# Fitting an antibody to a YwqK family antitoxin

A tryptophan on a strand of the target, touched by both chains of the starting antibody Fv, was the landmark of this site. The target was a Streptomyces YwqK family antitoxin from a toxin-antitoxin system, possibly a single domain of it. All complexes were modelled, and all binding outcomes are predictions drawn from them rather than measurements.

Target sequence: MDVLLPERPGQGAKGSYRSDQLDGEWTWYPESDGLLQQGAFADGAQHRTWRRWHATGNLLDEGTYAMGKKTGEWVTYGTEGKEQTRKNHR

Starting design: VH: QVQLVQSGAEVRKPGASVKVSCKASGDSFRTYVYSWVRQAPGQGLEWMGGILPIIGVTNYAQAFQGRVTITANESTSTAYMELSSLRSEDTAIYYCARLNLYYYYFEYWGAGTLVTVSS VL: DIQMTQSPSTLSASIGDRVTITCRASEGDEDAFAWYQQKPGKAPKLLIYKADTLDSGAPSRFSGSGSGTDFTLTISSLQPDDFATYYCQQSSLLISTFGGGTKLEIK

Backbone model:
């Protein structure tokens, strides 16, 4: 799965987002924070694998949702890419 | 700095519908989640639902499923909440709020719109 | 669905007291857990996010703690400005749940 750097959203019209639903996955780039997110929805809730990235381009966190609830192992990373926390959610 | 400006107070009779608007200032309206939260007199906060405009995905609290519709107009940076089949217990202040996408808290709130349902 | 049980529903305390308000989430996520203060006629105001991180606009006498399912909001020394109702909240992207609220009354 490619990590895409989205277009800058600062012009109120920008953002390259896939409406393609191979797994129901969506990618978007909210505002100047640079927080890229990718994941699927089911019935309006986060579902399956979700990833977020720091503005630096390094992974921020990764884990699984089941219908809006975190499940399984969740890992967070610092801006330089080093693991910070690892938690299990039922 | 984001401001959420809501439409003015509404009075309705039972059985009618009401549509409240929430205009967001700033850039990137469509990339954030906008939610509606109501508060009846003397009562707590009750989440009604939310929308992520760029994807068009919505979710509604079970208590409002079938009566609430949340929409967004990206060209005007405005979110809407429509509540149908109004009853007197729907008298409340209706807030719009924008979710912080990092830690999922409501960072910006509108001032609220009073909806009064009376015969 | 996530259920949030907030207690007490009403709390009376004197200026200078240490005050603790609790919230239990049926399934906890401290990274998506927040506390709000609301005064009459006003929208809620963020105090704490990520369970323990003080919002830059909140007084330092407020603190939050908790993990798992049990969360607390503490006011270290109650001030007159702290008369308000407090709400806990947990959210995912498109699902939010608030606690029932705690009305803090100053004696």

Residues are numbered sequentially along each chain. The tryptophan, target W28, lay under CDR-H2 and CDR-L3, while acidic CDR-L1 residues faced target K69, K70 and K87. Each trial was compared with the working design, the best one so far.

## The lysine edge and the CDR3 loops

Trial 1 made light-chain D31E, lengthening an aspartate that formed a salt bridge with target K87. The mutation was computed to be favorable and was kept. The glutamate lost that bridge and only grazed target K70, while heavy-chain Y102 gained contact with target D33. These contacts offered no clear explanation.

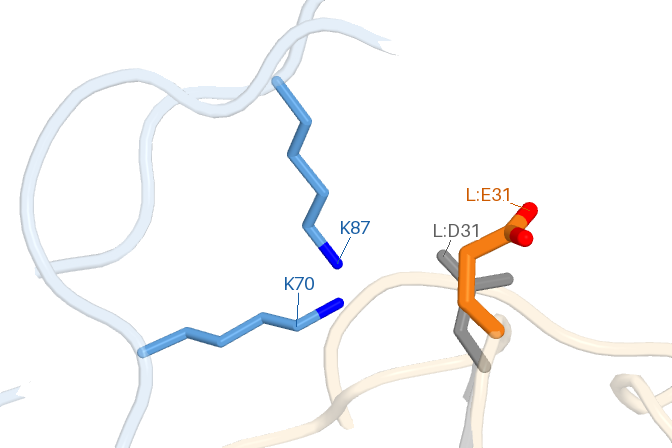
Light-chain D31E with target K70 and K87, showing the old side chain in gray, the new in orange and target residues in blue. Each close-up shows one of several predicted models, with close polar atoms joined by dashes; the discussion ignores those that don't recur across predictions.

Trial 2 introduced heavy-chain L101H/Y105G in CDR-H3. L101 packed against target P30 and hydrogen-bonded through its backbone to target R52; Y105 had no stable contact. The modelled interaction stayed about the same, and neither mutation was kept. Histidine preserved those contacts and also reached target W28 and L35, while glycine made none.

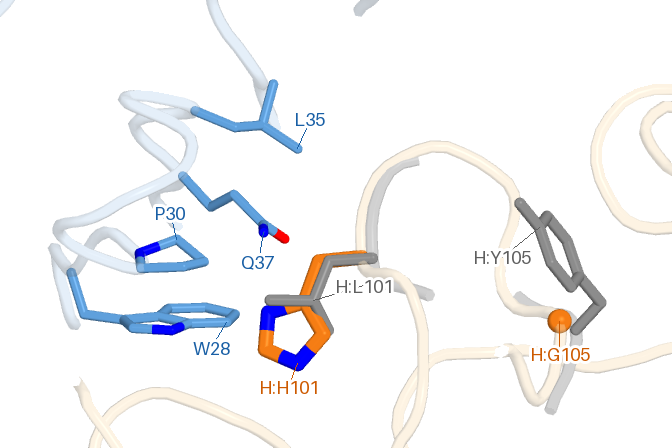
Heavy-chain L101H/Y105G with target W28, P30, L35 and Q37.

Trial 3 tested light-chain L93Y in CDR-L3. The leucine nestled among target W28, F41, Q46 and W50, with a backbone hydrogen bond to Q46. The variant was inferior by the score. Tyrosine added hydrogen bonds to target W28 and Q37, but heavy-chain T31 lost its bond to W28 and heavy-chain I55 left target F41. A poorer fit here probably disturbed contacts elsewhere.

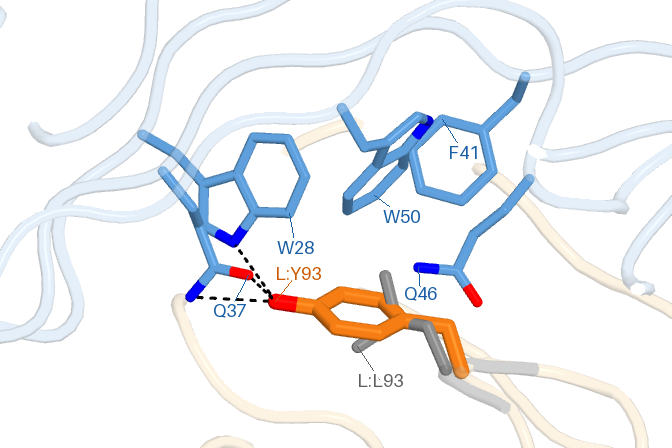
Light-chain L93Y with target W28, Q37, F41, Q46 and W50.

Trial 4 paired heavy-chain L101H, at the contact with target P30 and R52, with light-chain E30D, at a salt bridge to target K87. The score hardly moved, so the working design stood. The shorter acid still reached K87, and histidine traded P30 for a hydrogen bond to target Q37, apparently an even exchange.

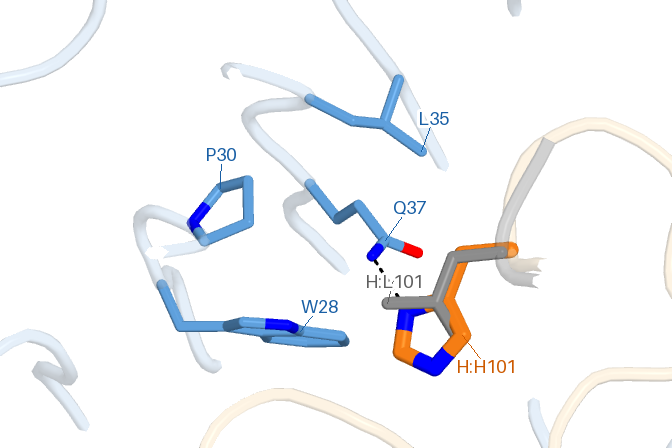
Heavy-chain L101H with target W28, P30, L35 and Q37.

## The aromatic patch and its borders

Trial 5 combined heavy-chain I55R with light-chain L94D. From CDR-H2, I55 covered target L22, W26, W28 and F41 and made a backbone hydrogen bond to target Y17; L94 also touched F41. The pair was computed to be highly unfavorable. No reliable pose emerged. Burying charges against this hydrophobic surface was a likely problem, though neither mutation was tested alone.

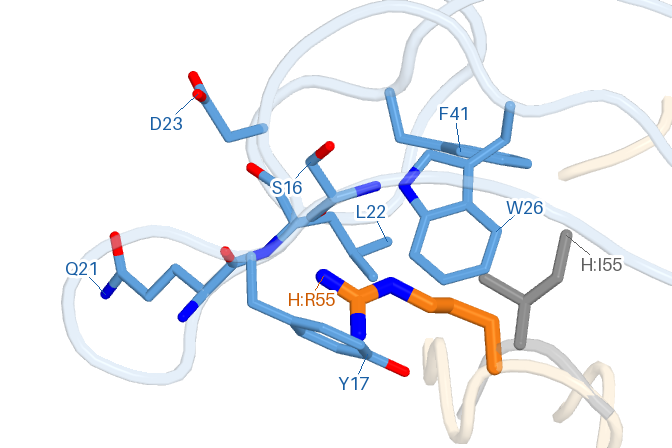
Heavy-chain I55R, overlaid on the earlier design's pose, with target Y17, L22, W26 and F41.

In trial 6, heavy-chain N59W replaced a CDR-H2 asparagine resting on target G44. The modelled interaction got much weaker. Tryptophan reached target G44 and A45, but heavy-chain T31 lost its bond to target W28, and heavy-chain Y32 left target D33. The large ring may have nudged the antibody out of position.

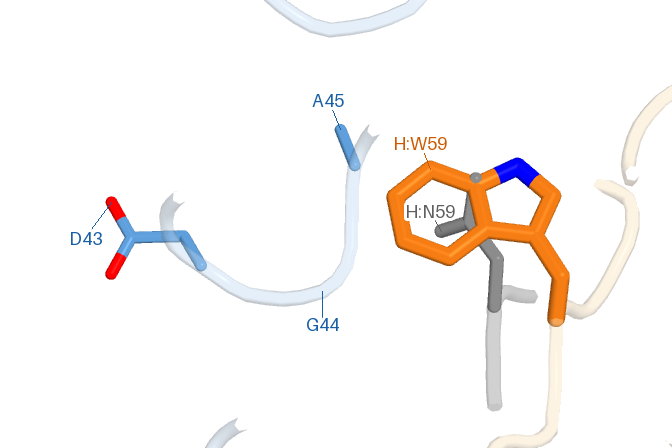
Heavy-chain N59W with target D43, G44 and A45.

Trial 7 joined heavy-chain L101F, over target P30, to light-chain L93F, among target W28, F41, Q46 and W50. This design was inferior by the score. F101 added target L35, but F93 lost W50, and heavy-chain Y104 no longer bonded to Q46. A ring may have fitted poorly at light-chain 93, although either mutation could have been responsible.

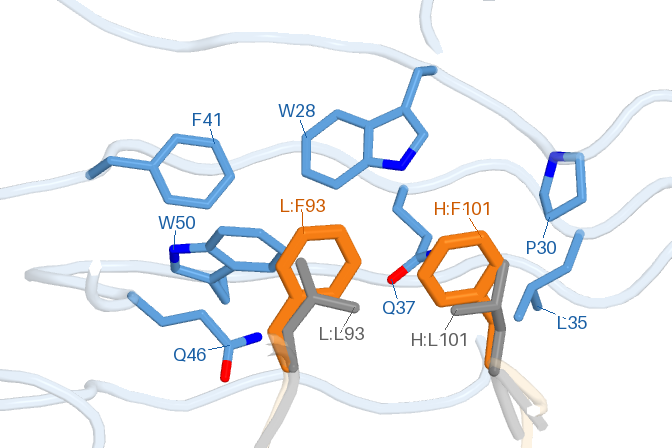
Light-chain L93F and heavy-chain L101F with target W28, P30, F41, Q46 and W50.

Trial 8 made heavy-chain I54V and light-chain S92N. I54 lay against target G12 and A13, and S92 hydrogen-bonded to the backbone of target G68. The pair was computed to be roughly neutral and was set aside. Both replacements preserved those contacts, suggesting tolerance for conservative changes.

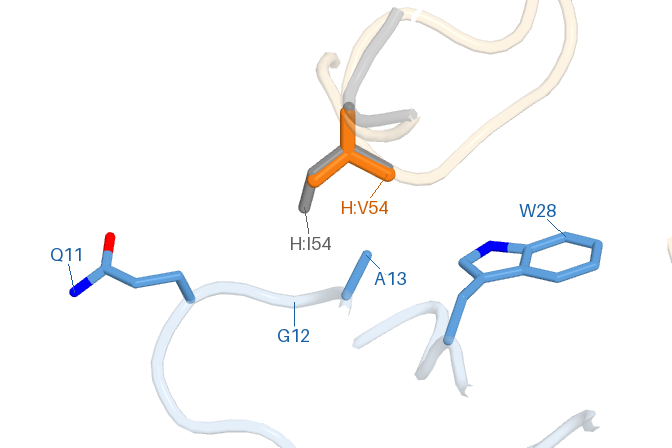
Heavy-chain I54V with target Q11, G12, A13 and W28.

## The target's P30 loop and neighbouring surfaces

Trial 9 tested heavy-chain Y32E/L101H. In CDR-H1, Y32 packed against target P30 and D33 and hydrogen-bonded to target S32 and D33; L101 met target P30 and R52. The modelled interaction got stronger, and both mutations entered the working design. Glutamate bonded to the backbone and side chain of S32, while histidine added target W28. A carboxylate accepts hydrogen bonds well, which may have suited this loop. Since L101H had been neutral in other pairings, Y32E plausibly mattered, but it was never isolated.

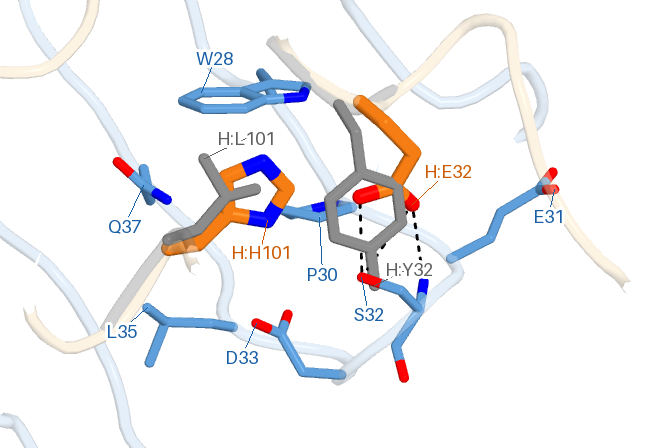
Heavy-chain Y32E/L101H with target W28, P30, E31, S32 and D33.

Trial 10 made light-chain F33L, at a CDR-L1 position without stable target contact. The score was essentially level, and phenylalanine stayed. Leucine also sat away from the target, probably leaving little to change.

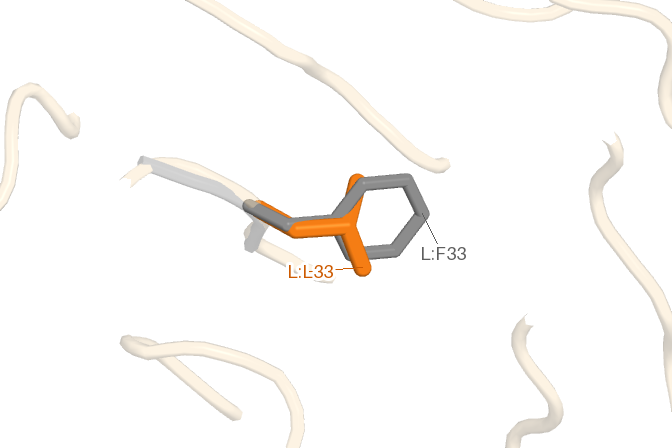
Light-chain F33L, with no target residue near enough to draw.

Trial 11 used heavy-chain L52V to shorten a CDR-H2 side chain lying on target W28. The modelled interaction was about as strong as before, so leucine was retained. Valine still touched W28 and heavy-chain V33 joined it, perhaps making up for the lost bulk.

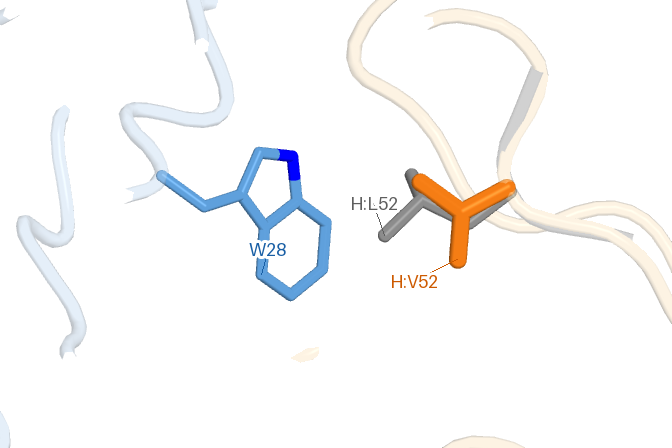
Heavy-chain L52V with target W28.

Trial 12 combined heavy-chain Y105G with light-chain E31D, a return to the starting residue. Y105 had no stable contact, and light-chain E31 only brushed target K70. The result was superior by the score, and both were carried forward. Aspartate grazed target K70 and T76, and glycine touched nothing. Elsewhere, heavy-chain V33 gained target W28 and heavy-chain I55 gained target A13. The effect may have been indirect; given trials 1 and 2, neither mutation could be credited alone.

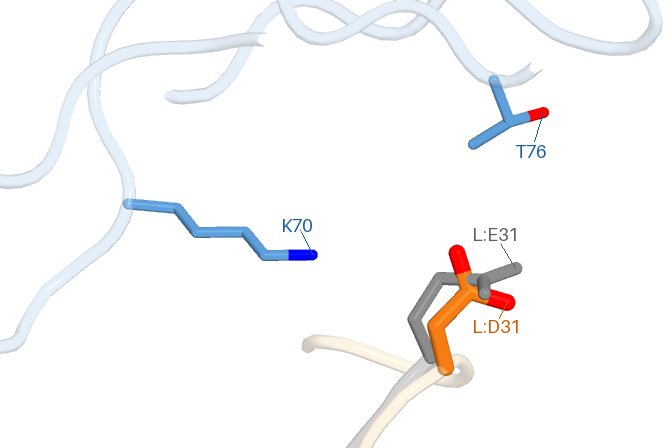
Light-chain E31D with target K70 and T76.

Trial 13 introduced heavy-chain T31Y/Y102V. T31 packed on target P30 and hydrogen-bonded to target W28 and E31, while Y102 covered target L35 and L60 and bonded through its backbone to target R52. The modelled interaction weakened sharply. The new tyrosine lay along target Y29, P30 and E31 without threonine's bonds, valine kept only R52, and heavy-chain E32 lost its backbone partners in the loop. Lost hydrogen bonding and lost hydrophobic cover could both have contributed.

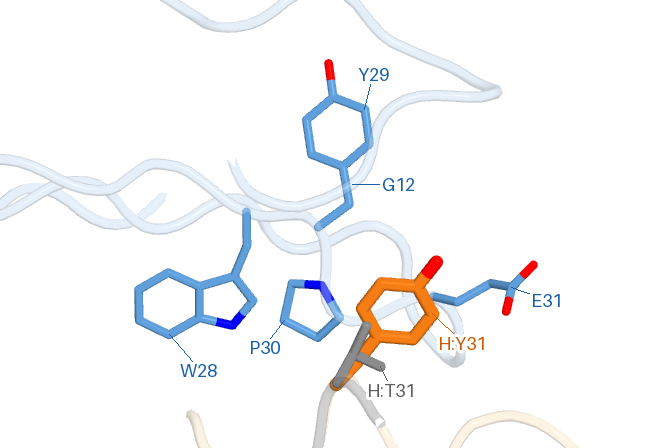
Heavy-chain T31Y with target W28, Y29, P30 and E31.

## The light-chain contacts and the rim of W28

Trial 14 made light-chain G28N/L93I. G28 barely reached target H89, while L93 sat among target W28, F41, Q46 and W50. The pair was computed to be unfavorable. Asparagine gained hydrogen bonds to target K87 and H89, and isoleucine kept leucine's partners, but heavy-chain E32 and I55 lost contacts. Altered branching or the loss of a flexible glycine may have shifted the fit.

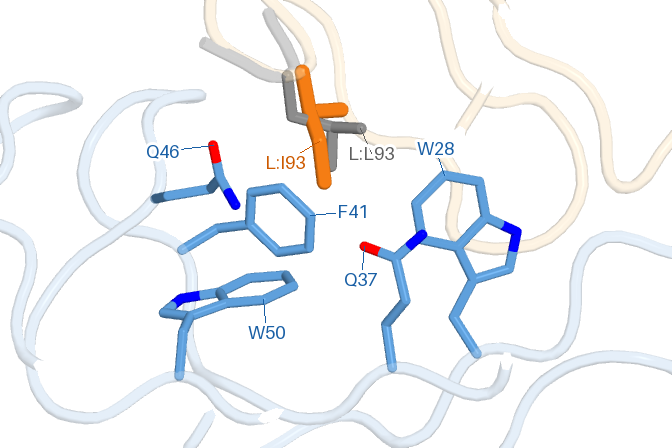
Light-chain L93I with target W28, Q37, F41, Q46 and W50.

Trial 15 tested light-chain S92D, at the serine bonded to the backbone of target G68. It was far inferior by the score. Aspartate turned to target Y65, while heavy-chain Y104 lost target Q46 and light-chain I2 lost target K69. Because similarly sized asparagine had been tolerated in trial 8, the charge or the missing hydrogen-bond donor was the likelier cause.

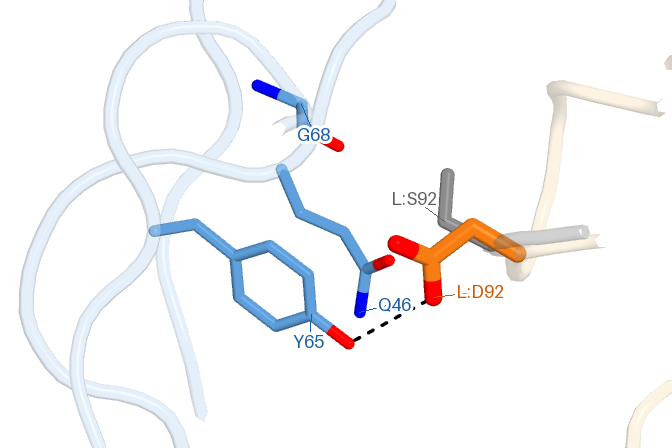
Light-chain S92D with target Q46, Y65 and G68.

Trial 16 made heavy-chain I54W/H101R. I54 rested on target G12 and A13; H101 packed on target W28 and P30 and bonded to target S32 and R52. The combination was computed to be strongly unfavorable. Tryptophan moved onto target W26 and W28, arginine retained only W28, and CDR-H1 lost bonds to target Q11 and E31. Either larger side chain may have crowded the site.

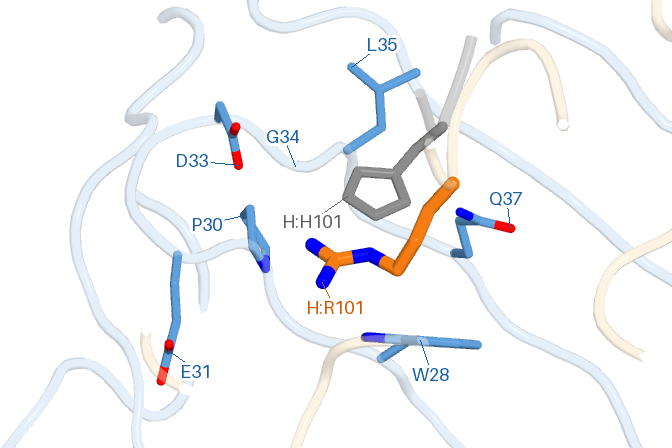
Heavy-chain H101R with target W28, P30, E31, D33 and L35.

## What the target wants

The best design came from trial 12 and was far superior to the start by the score, with a confidently modelled interface. It carried heavy-chain Y32E/L101H/Y105G and the original light chain.

Final design: VH: QVQLVQSGAEVRKPGASVKVSCKASGDSFRTEVYSWVRQAPGQGLEWMGGILPIIGVTNYAQAFQGRVTITANESTSTAYMELSSLRSEDTAIYYCARLNHYYYGFEYWGAGTLVTVSS VL: DIQMTQSPSTLSASIGDRVTITCRASEGDEDAFAWYQQKPGKAPKLLIYKADTLDSGAPSRFSGSGSGTDFTLTISSLQPDDFATYYCQQSSLLISTFGGGTKLEIK

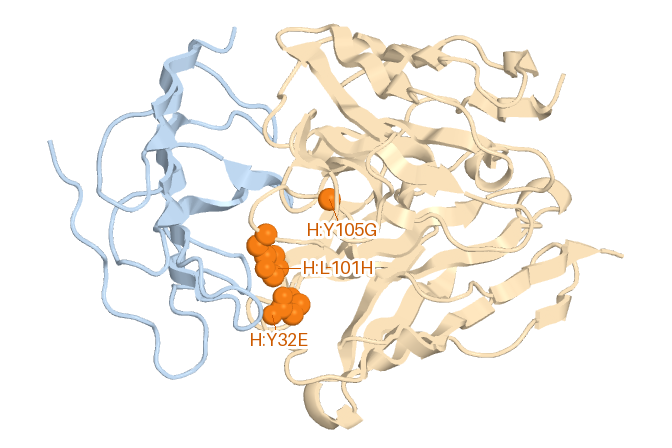
The final complex, with the target in pale blue, the binder in pale orange and side chains that differ from the start as orange spheres.

The predictions favor aliphatic side chains over target W26, W28, F41 and W50: isoleucine at heavy-chain 55, leucine or valine at heavy-chain 52, and above all leucine at light-chain 93, where every variant with a replacement fared worse. Along the target's P30 loop they favor heavy-chain T31, E32 and H101, which offer hydrogen bonds, with heavy-chain Y102 covering target L35 and L60. Light-chain 92 suits a small, neutral donor for target G68. Acidic light-chain E27, D29 and E30 complement target K69, K70 and K87.

The predictions argue against tryptophan at heavy-chain 59 and aspartate at light-chain 92. Less certainly, since these came in pairs, they discourage charges on the aromatic patch and bulky replacements at heavy-chain 31, 54 and 101. A new contact is worth judging by what it displaces across the rest of the interface.